Client: How does a binder grip a site where a tryptophan and a hydrophobic patch lie among charged side chains? That is the problem posed by this YolD-like family protein from Bacillales.

The target is: MGIGTSYAGRQASRQRTTPPGVTKQERESFLYLLRDSGMEDYAVTVSWWVSLDGECGNTQSMWGVVKWVDPKARKVQLVNETRSEWIELEQIVNVRG

The starting nanobody is: EVQLVESGGGLVQPGRSLTLSCAASGFTSSIPNVGWYRQAPGKQRELVAAIYSGSTWYADSVKGRFTISRDNAKNSIYLQMNSLRPEDTALYYCAALDKGDLWLIYWGQGTQVTVSS

The two are predicted to dock like this:
Amino acid sequence: MGIGTSYAGRQASRQRTTPPGVTKQERESFLYLLRDSGMEDYAVTVSWWVSLDGECGNTQSMWGVVKWVDPKARKVQLVNETRSEWIELEQIVNVRG
Amino acid sequence: EVQLVESGGGLVQPGRSLTLSCAASGFTSSIPNVGWYRQAPGKQRELVAAIYSGSTWYADSVKGRFTISRDNAKNSIYLQMNSLRPEDTALYYCAALDKGDLWLIYWGQGTQVTVSS
Repeated sequence: MGIGTSYAGRQASRQRTTPPGVTKQERESFLYLLRDSGMEDYAVTVSWWVSLDGECGNTQSMWGVVKWVDPKARKVQLVNETRSEWIELEQIVNVRG
Repeated sequence: EVQLVESGGGLVQPGRSLTLSCAASGFTSSIPNVGWYRQAPGKQRELVAAIYSGSTWYADSVKGRFTISRDNAKNSIYLQMNSLRPEDTALYYCAALDKGDLWLIYWGQGTQVTVSS
């Protein structure tokens, strides 16, 4: 099962990874940092799960400032000088300042 | 207590222009983050333009055609929509984000824009 000569090698690197578990305490800490970023206009690094294919996916990361929050859609807008991304709150796996 | 009232919607032909207005009242302090959402039939509501502290932002689908502005003395927010397309047909909502609590967003009932030949 290691390095197969079939597509399994690429599939293994993209094989199903489940979202990291996030405790209630961690989630509250992430929400605080996101709120603080938006209030104080300083950048944070947000990591979030992106589903690619069925149960497979990966974690994306982006450095930026929270510029908008949509509580009904449960997502935030992270913005830096080159891009903006809408990130679903339930998919966030880490926030650090 | 807090109210946002949109106006200025209507039926227009493709290629024409429309200005939406939003009167804001009931806020205890100035609100630095304001924007316009739209929702087309069968689609999710999307933010199309915003004024943040120090900058403006536009969704790619409207960039170069729409301009957001505000008049703090009148507590009003505007959306100038030029070169309108049928795809811009939607219910447009003015929105304000309370910077003291970024999880609190206000919006009104919306104003309909219909772009049709």

Consultant: It has to cover the nonpolar surface while satisfying the polar groups nearby. Numbering sequentially along each chain, without an antibody scheme, binder N33, Y37, L47, A50, A95 and L97 surround target W68. Binder W103 lies against the target's patch of L31, V69, V76 and L89. All structures and outcomes here are computed predictions, and none is an experimental measurement.

Client: In the model, does W57→N in the binder's CDR2 tighten or loosen the complex?

Consultant: It loosens the modelled complex greatly. W57 rests against target Q77, and the mutant has no reliable pose. Asparagine is probably too small to replace that broad ring. The starting design remains the current lead.

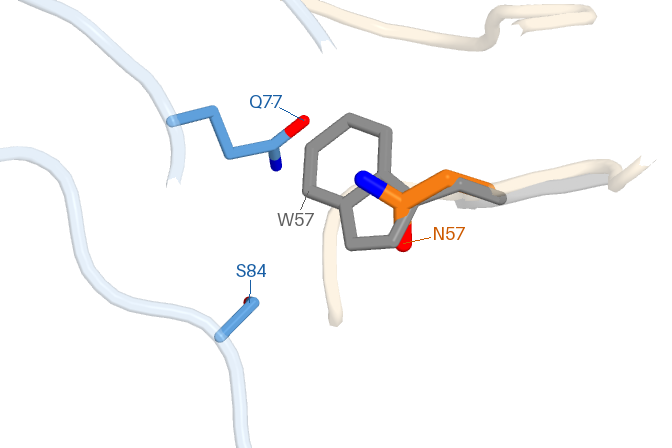
W57→N with the old side chain in gray, the new one in orange, and target Q77 and S84 in blue. Only one of the repeated predictions is pictured each time, with dashes for its possible hydrogen bonds; the text goes by what most predictions agree on, which may be fewer bonds.

Client: Is complex formation favoured or disfavoured by I105→F in CDR3?

Consultant: Disfavoured, in the prediction. I105 sits against target P71, where a rigid phenyl ring may fit poorly, though the mutant's placement is too uncertain to tell.

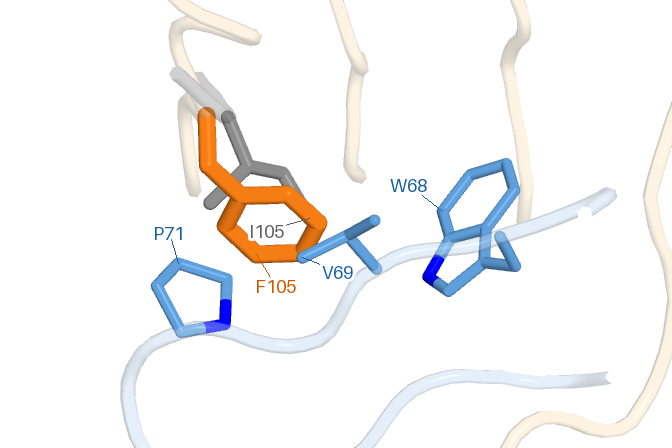
I105→F beside target W68, V69 and P71.

Client: What consequence does Y52→T + G100→D + W103→G have for binding?

Consultant: Predicted binding becomes far weaker, with no dependable pose. In the current lead, CDR2's Y52 touches target K67 and hydrogen-bonds to Q77. In CDR3, G100's backbone bonds to target R35, and W103 covers the hydrophobic patch. Removing two aromatic side chains is plausibly costly, but no single mutation can be blamed.

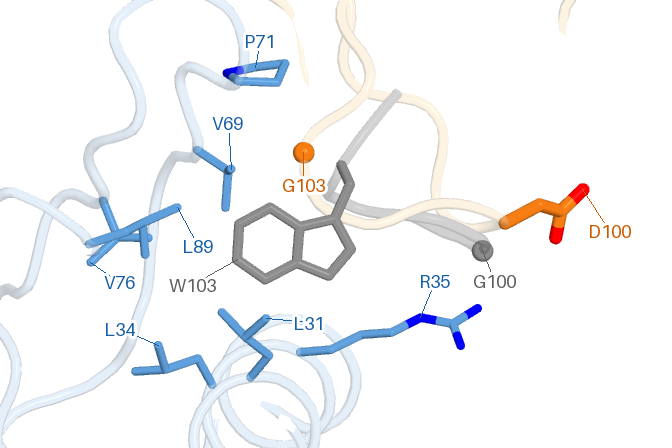
W103→G and G100→D near target L31, R35, V69 and L89.

Client: Does K99→R in CDR3 tighten or loosen the complex?

Consultant: Neither; the modelled complex is about as stable. Lysine hydrogen-bonds to the backbone of target G38 and leans on M39. Arginine bonds to M39's backbone instead, while binder A95 loses contact with target W68. It looks like an even trade, and K99 stays.

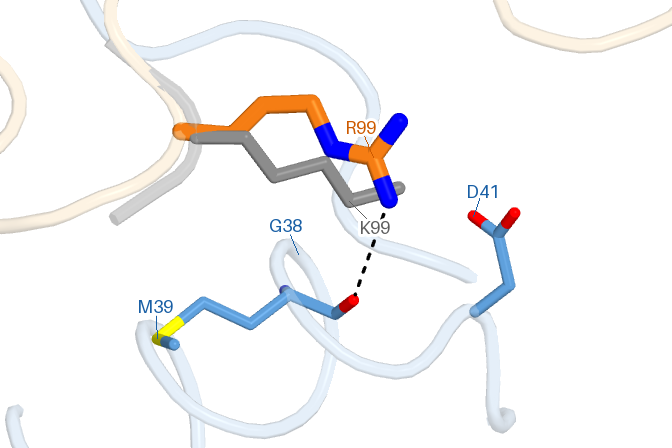
K99→R beside target G38, M39 and D41.

Client: Is complex formation favoured by the binder's G35→D in CDR1, or disfavoured?

Consultant: Strongly disfavoured in the model, which finds no convincing arrangement. This glycine only grazes target W68. Aspartate probably forces bulk and charge into a tight space beside the ring.

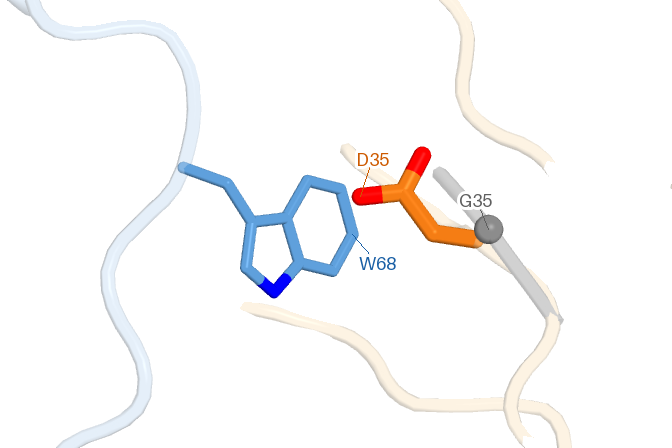
G35→D next to target W68.

Client: What does L97→Q + G100→R + W103→F, all in CDR3, do to binding?

Consultant: Predicted binding is essentially unchanged, so the current lead stands. Q97 keeps leucine's contact with target W68 and adds a hydrogen bond to V69's backbone. R100 loses the backbone bond to target R35 and merely brushes M39. F103 meets target R35 and V69, covering less of the patch. Binder A95 and K99 also lose packing, so gains and losses may cancel.

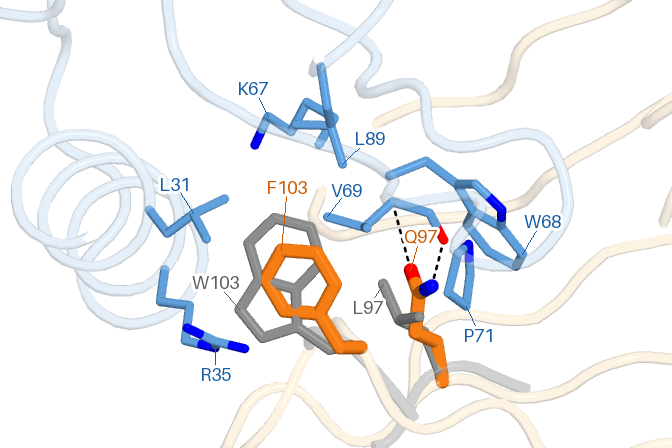
W103→F and L97→Q among target R35, W68 and V69.

Client: Does L102→Q in CDR3 tighten or loosen the complex?

Consultant: It loosens the computed complex. Leucine lies against target R35, G38 and M39, whereas glutamine hardly reaches R35. Binder W103 trades target L31 for R35, and binder A95 slips off target W68. This stretch of helix seems to prefer a nonpolar partner.

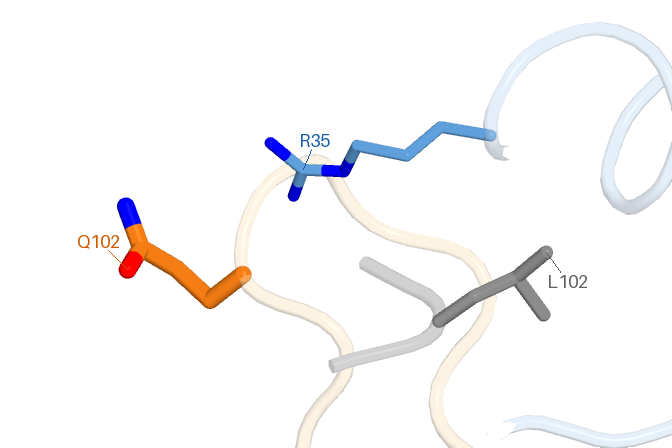
L102→Q beside target R35.

Client: Is complex formation favoured or disfavoured by P32→K in CDR1?

Consultant: Favoured, by prediction. Proline makes no lasting contact, but lysine forms a salt bridge with target D41 and hydrogen-bonds to the backbone of G38 and M39. Its long, positive side chain suits those oxygens, apparently outweighing binder K99's lost packing against target M39. This mutant becomes the current lead.

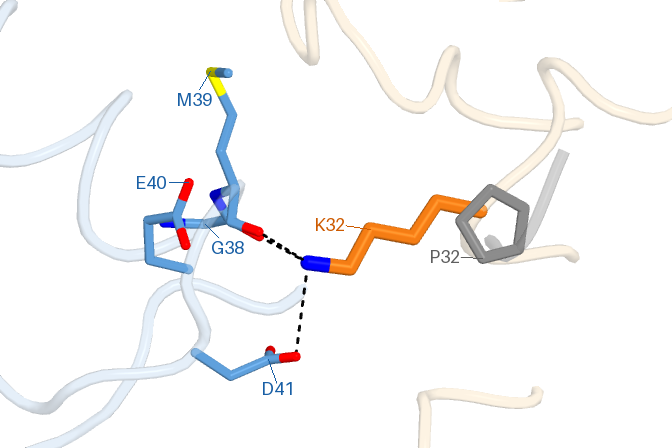
P32→K near target G38, M39, E40 and D41.

Client: What consequence does K32→L + L97→I + W103→V have?

Consultant: Binding is expected to become much weaker, and no trustworthy pose emerges. Leucine cannot make K32's salt bridge to target D41, isoleucine changes the shape facing target W68, and valine has far less surface than W103 for the patch. Any of these could contribute.

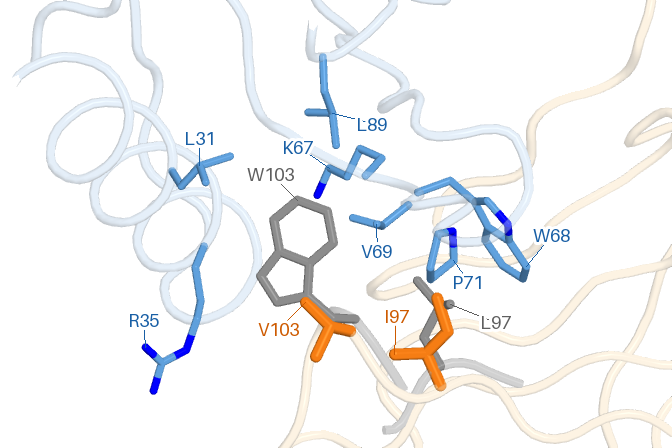
W103→V and L97→I among target L31, W68, V69 and L89.

Client: Does L102→V tighten or loosen the complex?

Consultant: It tightens the modelled complex. In the current lead, L102 touches only target G38, while valine nestles against R35, G38, M39 and V69. Binder D101 gains a salt bridge to target R35, and binder Y52 reaches target W68. A shorter side chain that stays nonpolar may seat the loop better. V102 is carried forward with K32.

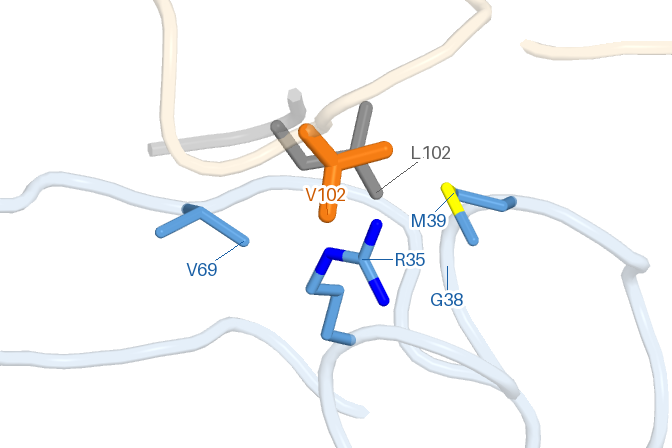
L102→V with target R35, G38, M39 and V69.

Client: Is complex formation favoured or disfavoured by D101→S in CDR3?

Consultant: Disfavoured, the model suggests. Serine loses the salt bridge to target R35 and finds no stable contact in exchange, so the charge pairing appears useful.

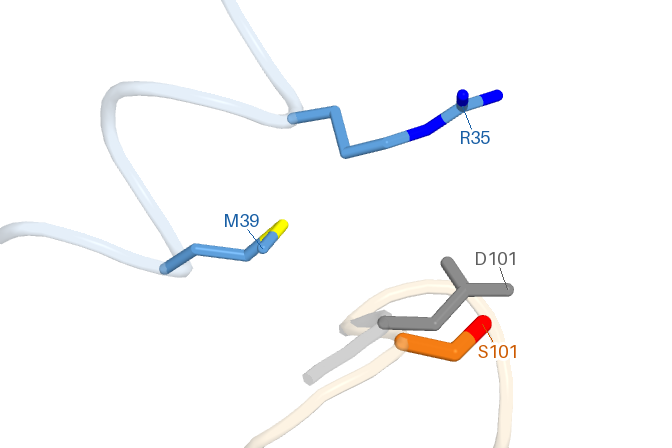
D101→S near target R35 and M39.

Client: What does G100→R alone do to binding?

Consultant: Predicted binding becomes weaker. Glycine skims target R35 and M39, and arginine only skims M39. Binder D101 loses its bridge to target R35, while binder K99 replaces K32 at target D41 and bonds to G38's backbone. Added charge or reduced flexibility may rearrange the loop.

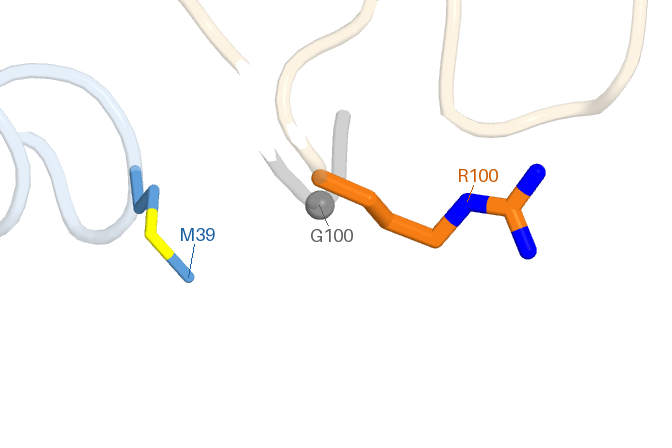
G100→R beside target M39.

Client: Does V34→I in CDR1 tighten or loosen the complex?

Consultant: Neither, in the model. Both side chains make only glancing contact with target W68, so the extra carbon seems to add nothing. V34 stays.

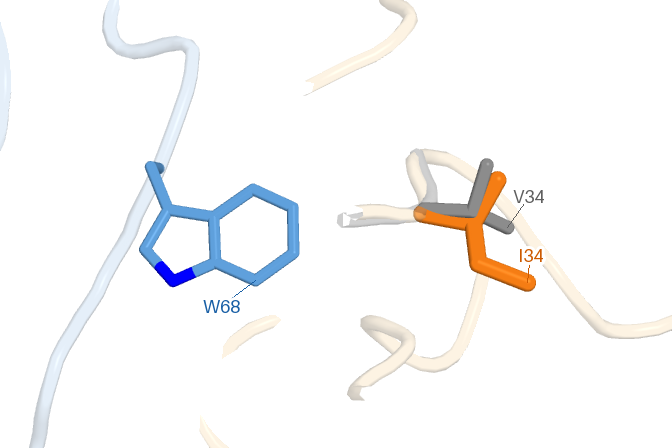
V34→I near target W68.

Client: Is complex formation favoured or disfavoured by A95→G in CDR3?

Consultant: Heavily disfavoured in the prediction, leaving the pose uncertain. Alanine's methyl group touches target W68. Glycine removes that support and may also make the base of the loop too flexible.

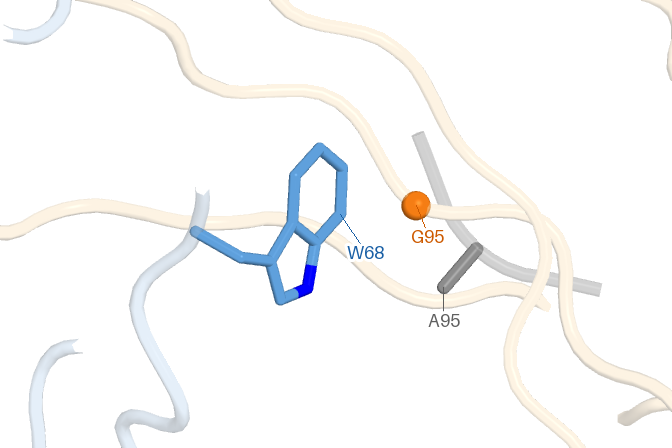
A95→G beside target W68.

Client: What consequence does D101→E have for binding?

Consultant: Computed binding becomes far weaker. Glutamate keeps the charge yet loses the bridge to target R35. Binder K32 also loses its bridge to target D41, and binder Y52 and W57 lose packing against target W68 and Q77, respectively. Side-chain length apparently matters as well as charge.

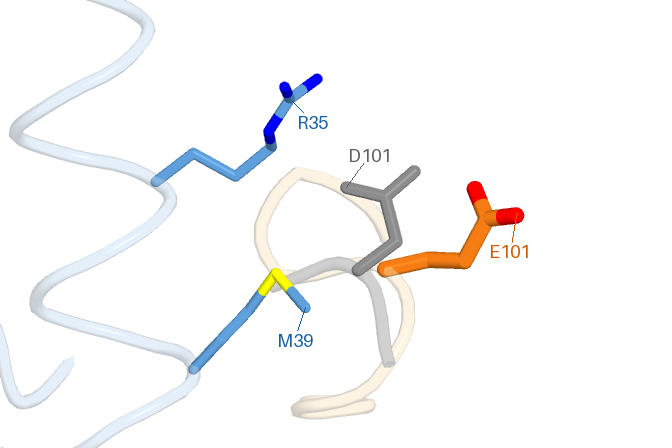
D101→E near target R35 and M39.

Client: Does K32→L + L97→H + I105→V tighten or loosen the complex?

Consultant: It loosens the modelled complex substantially. L32 gives up the bridge to target D41 and scarcely meets G38. H97 keeps target W68 and adds packing and a backbone hydrogen bond at V69, while V105 retains target P71. Binder A95 loses target W68. The missing salt bridge is a plausible cause, but these mutations are not separated.

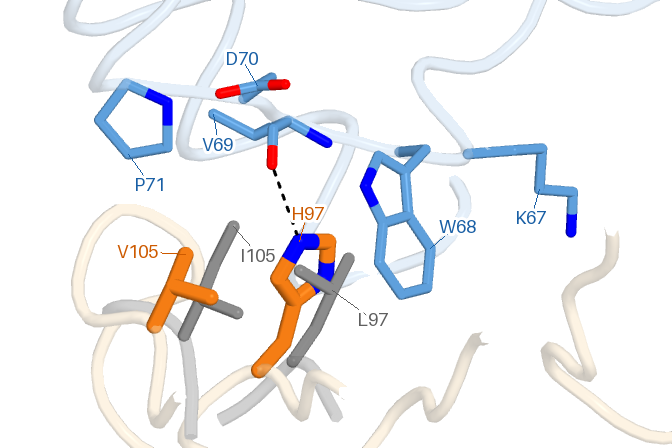
L97→H and I105→V among target W68, V69 and P71.

Client: Is complex formation favoured or disfavoured by S53→T + L97→Q + W103→F?

Consultant: Favoured in the prediction, making this the current lead. In CDR2, S53 only brushes target D41 and K67, whereas T53's backbone hydrogen-bonds to K67. Q97 stays against target W68. F103 keeps target L31, R35 and V69 but gives up P71, V76 and L89. Binder I105 gains target W68 as binder A50 loses it, and binder V102 loses target V69. These mixed changes do not clearly explain the gain, and the credit belongs to the combination.

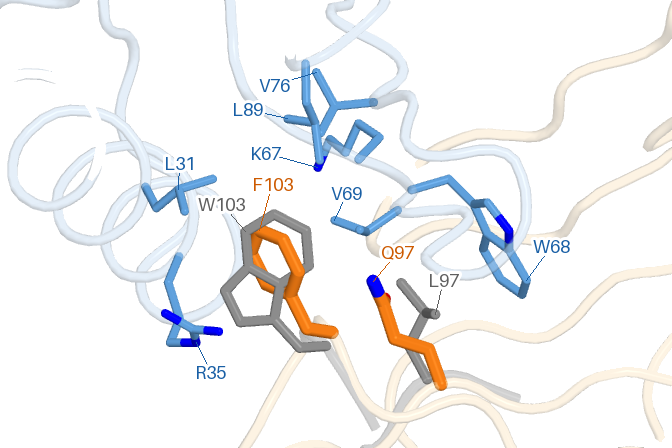
W103→F and L97→Q with target L31, R35, K67, W68 and V69.

Client: Which design is best overall?

Consultant: The one carrying P32→K + S53→T + L97→Q + L102→V + W103→F. It is predicted to bind far better than the start, with a confidently modelled interface.

Its sequence is: EVQLVESGGGLVQPGRSLTLSCAASGFTSSIKNVGWYRQAPGKQRELVAAIYTGSTWYADSVKGRFTISRDNAKNSIYLQMNSLRPEDTALYYCAAQDKGDVFLIYWGQGTQVTVSS

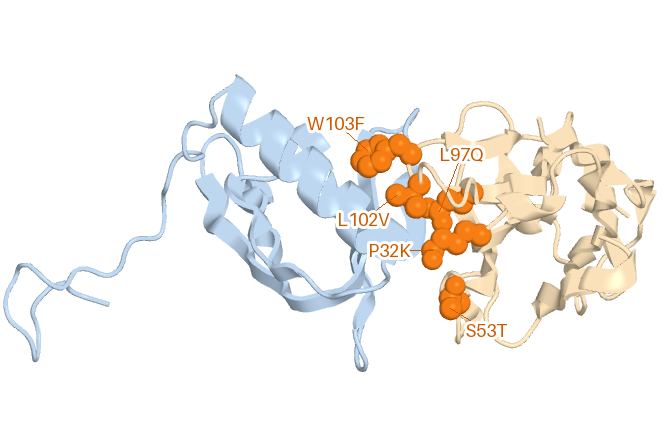
The final complex, with the target in pale blue, the binder in pale orange, and side chains that differ from the start as orange spheres.

Client: What does this target want from a binder?

Consultant: The predictions favour a close enclosure of target W68, built from binder N33, Y37, L47, Y52, A95, Q97 and I105, with Y37 also hydrogen-bonding to target W68 and D70. In the binder, they favour glycine at 35, alanine at 95 and tryptophan at 57, the last facing target Q77 and S84. Against the target's helix, they favour a compact nonpolar residue at binder 102 and an aromatic at 103, although 103 changes only in combinations. They also favour two well-placed charge pairs: binder K32 with target D41, and binder D101 with target R35.

The same predictions argue against aspartate at binder 35, shrinking 57 to asparagine or 95 to glycine, glutamine at 102 and phenylalanine at 105. They also discourage disturbing the salt bridges, whether by putting arginine at 100 or by neutralising or lengthening D101.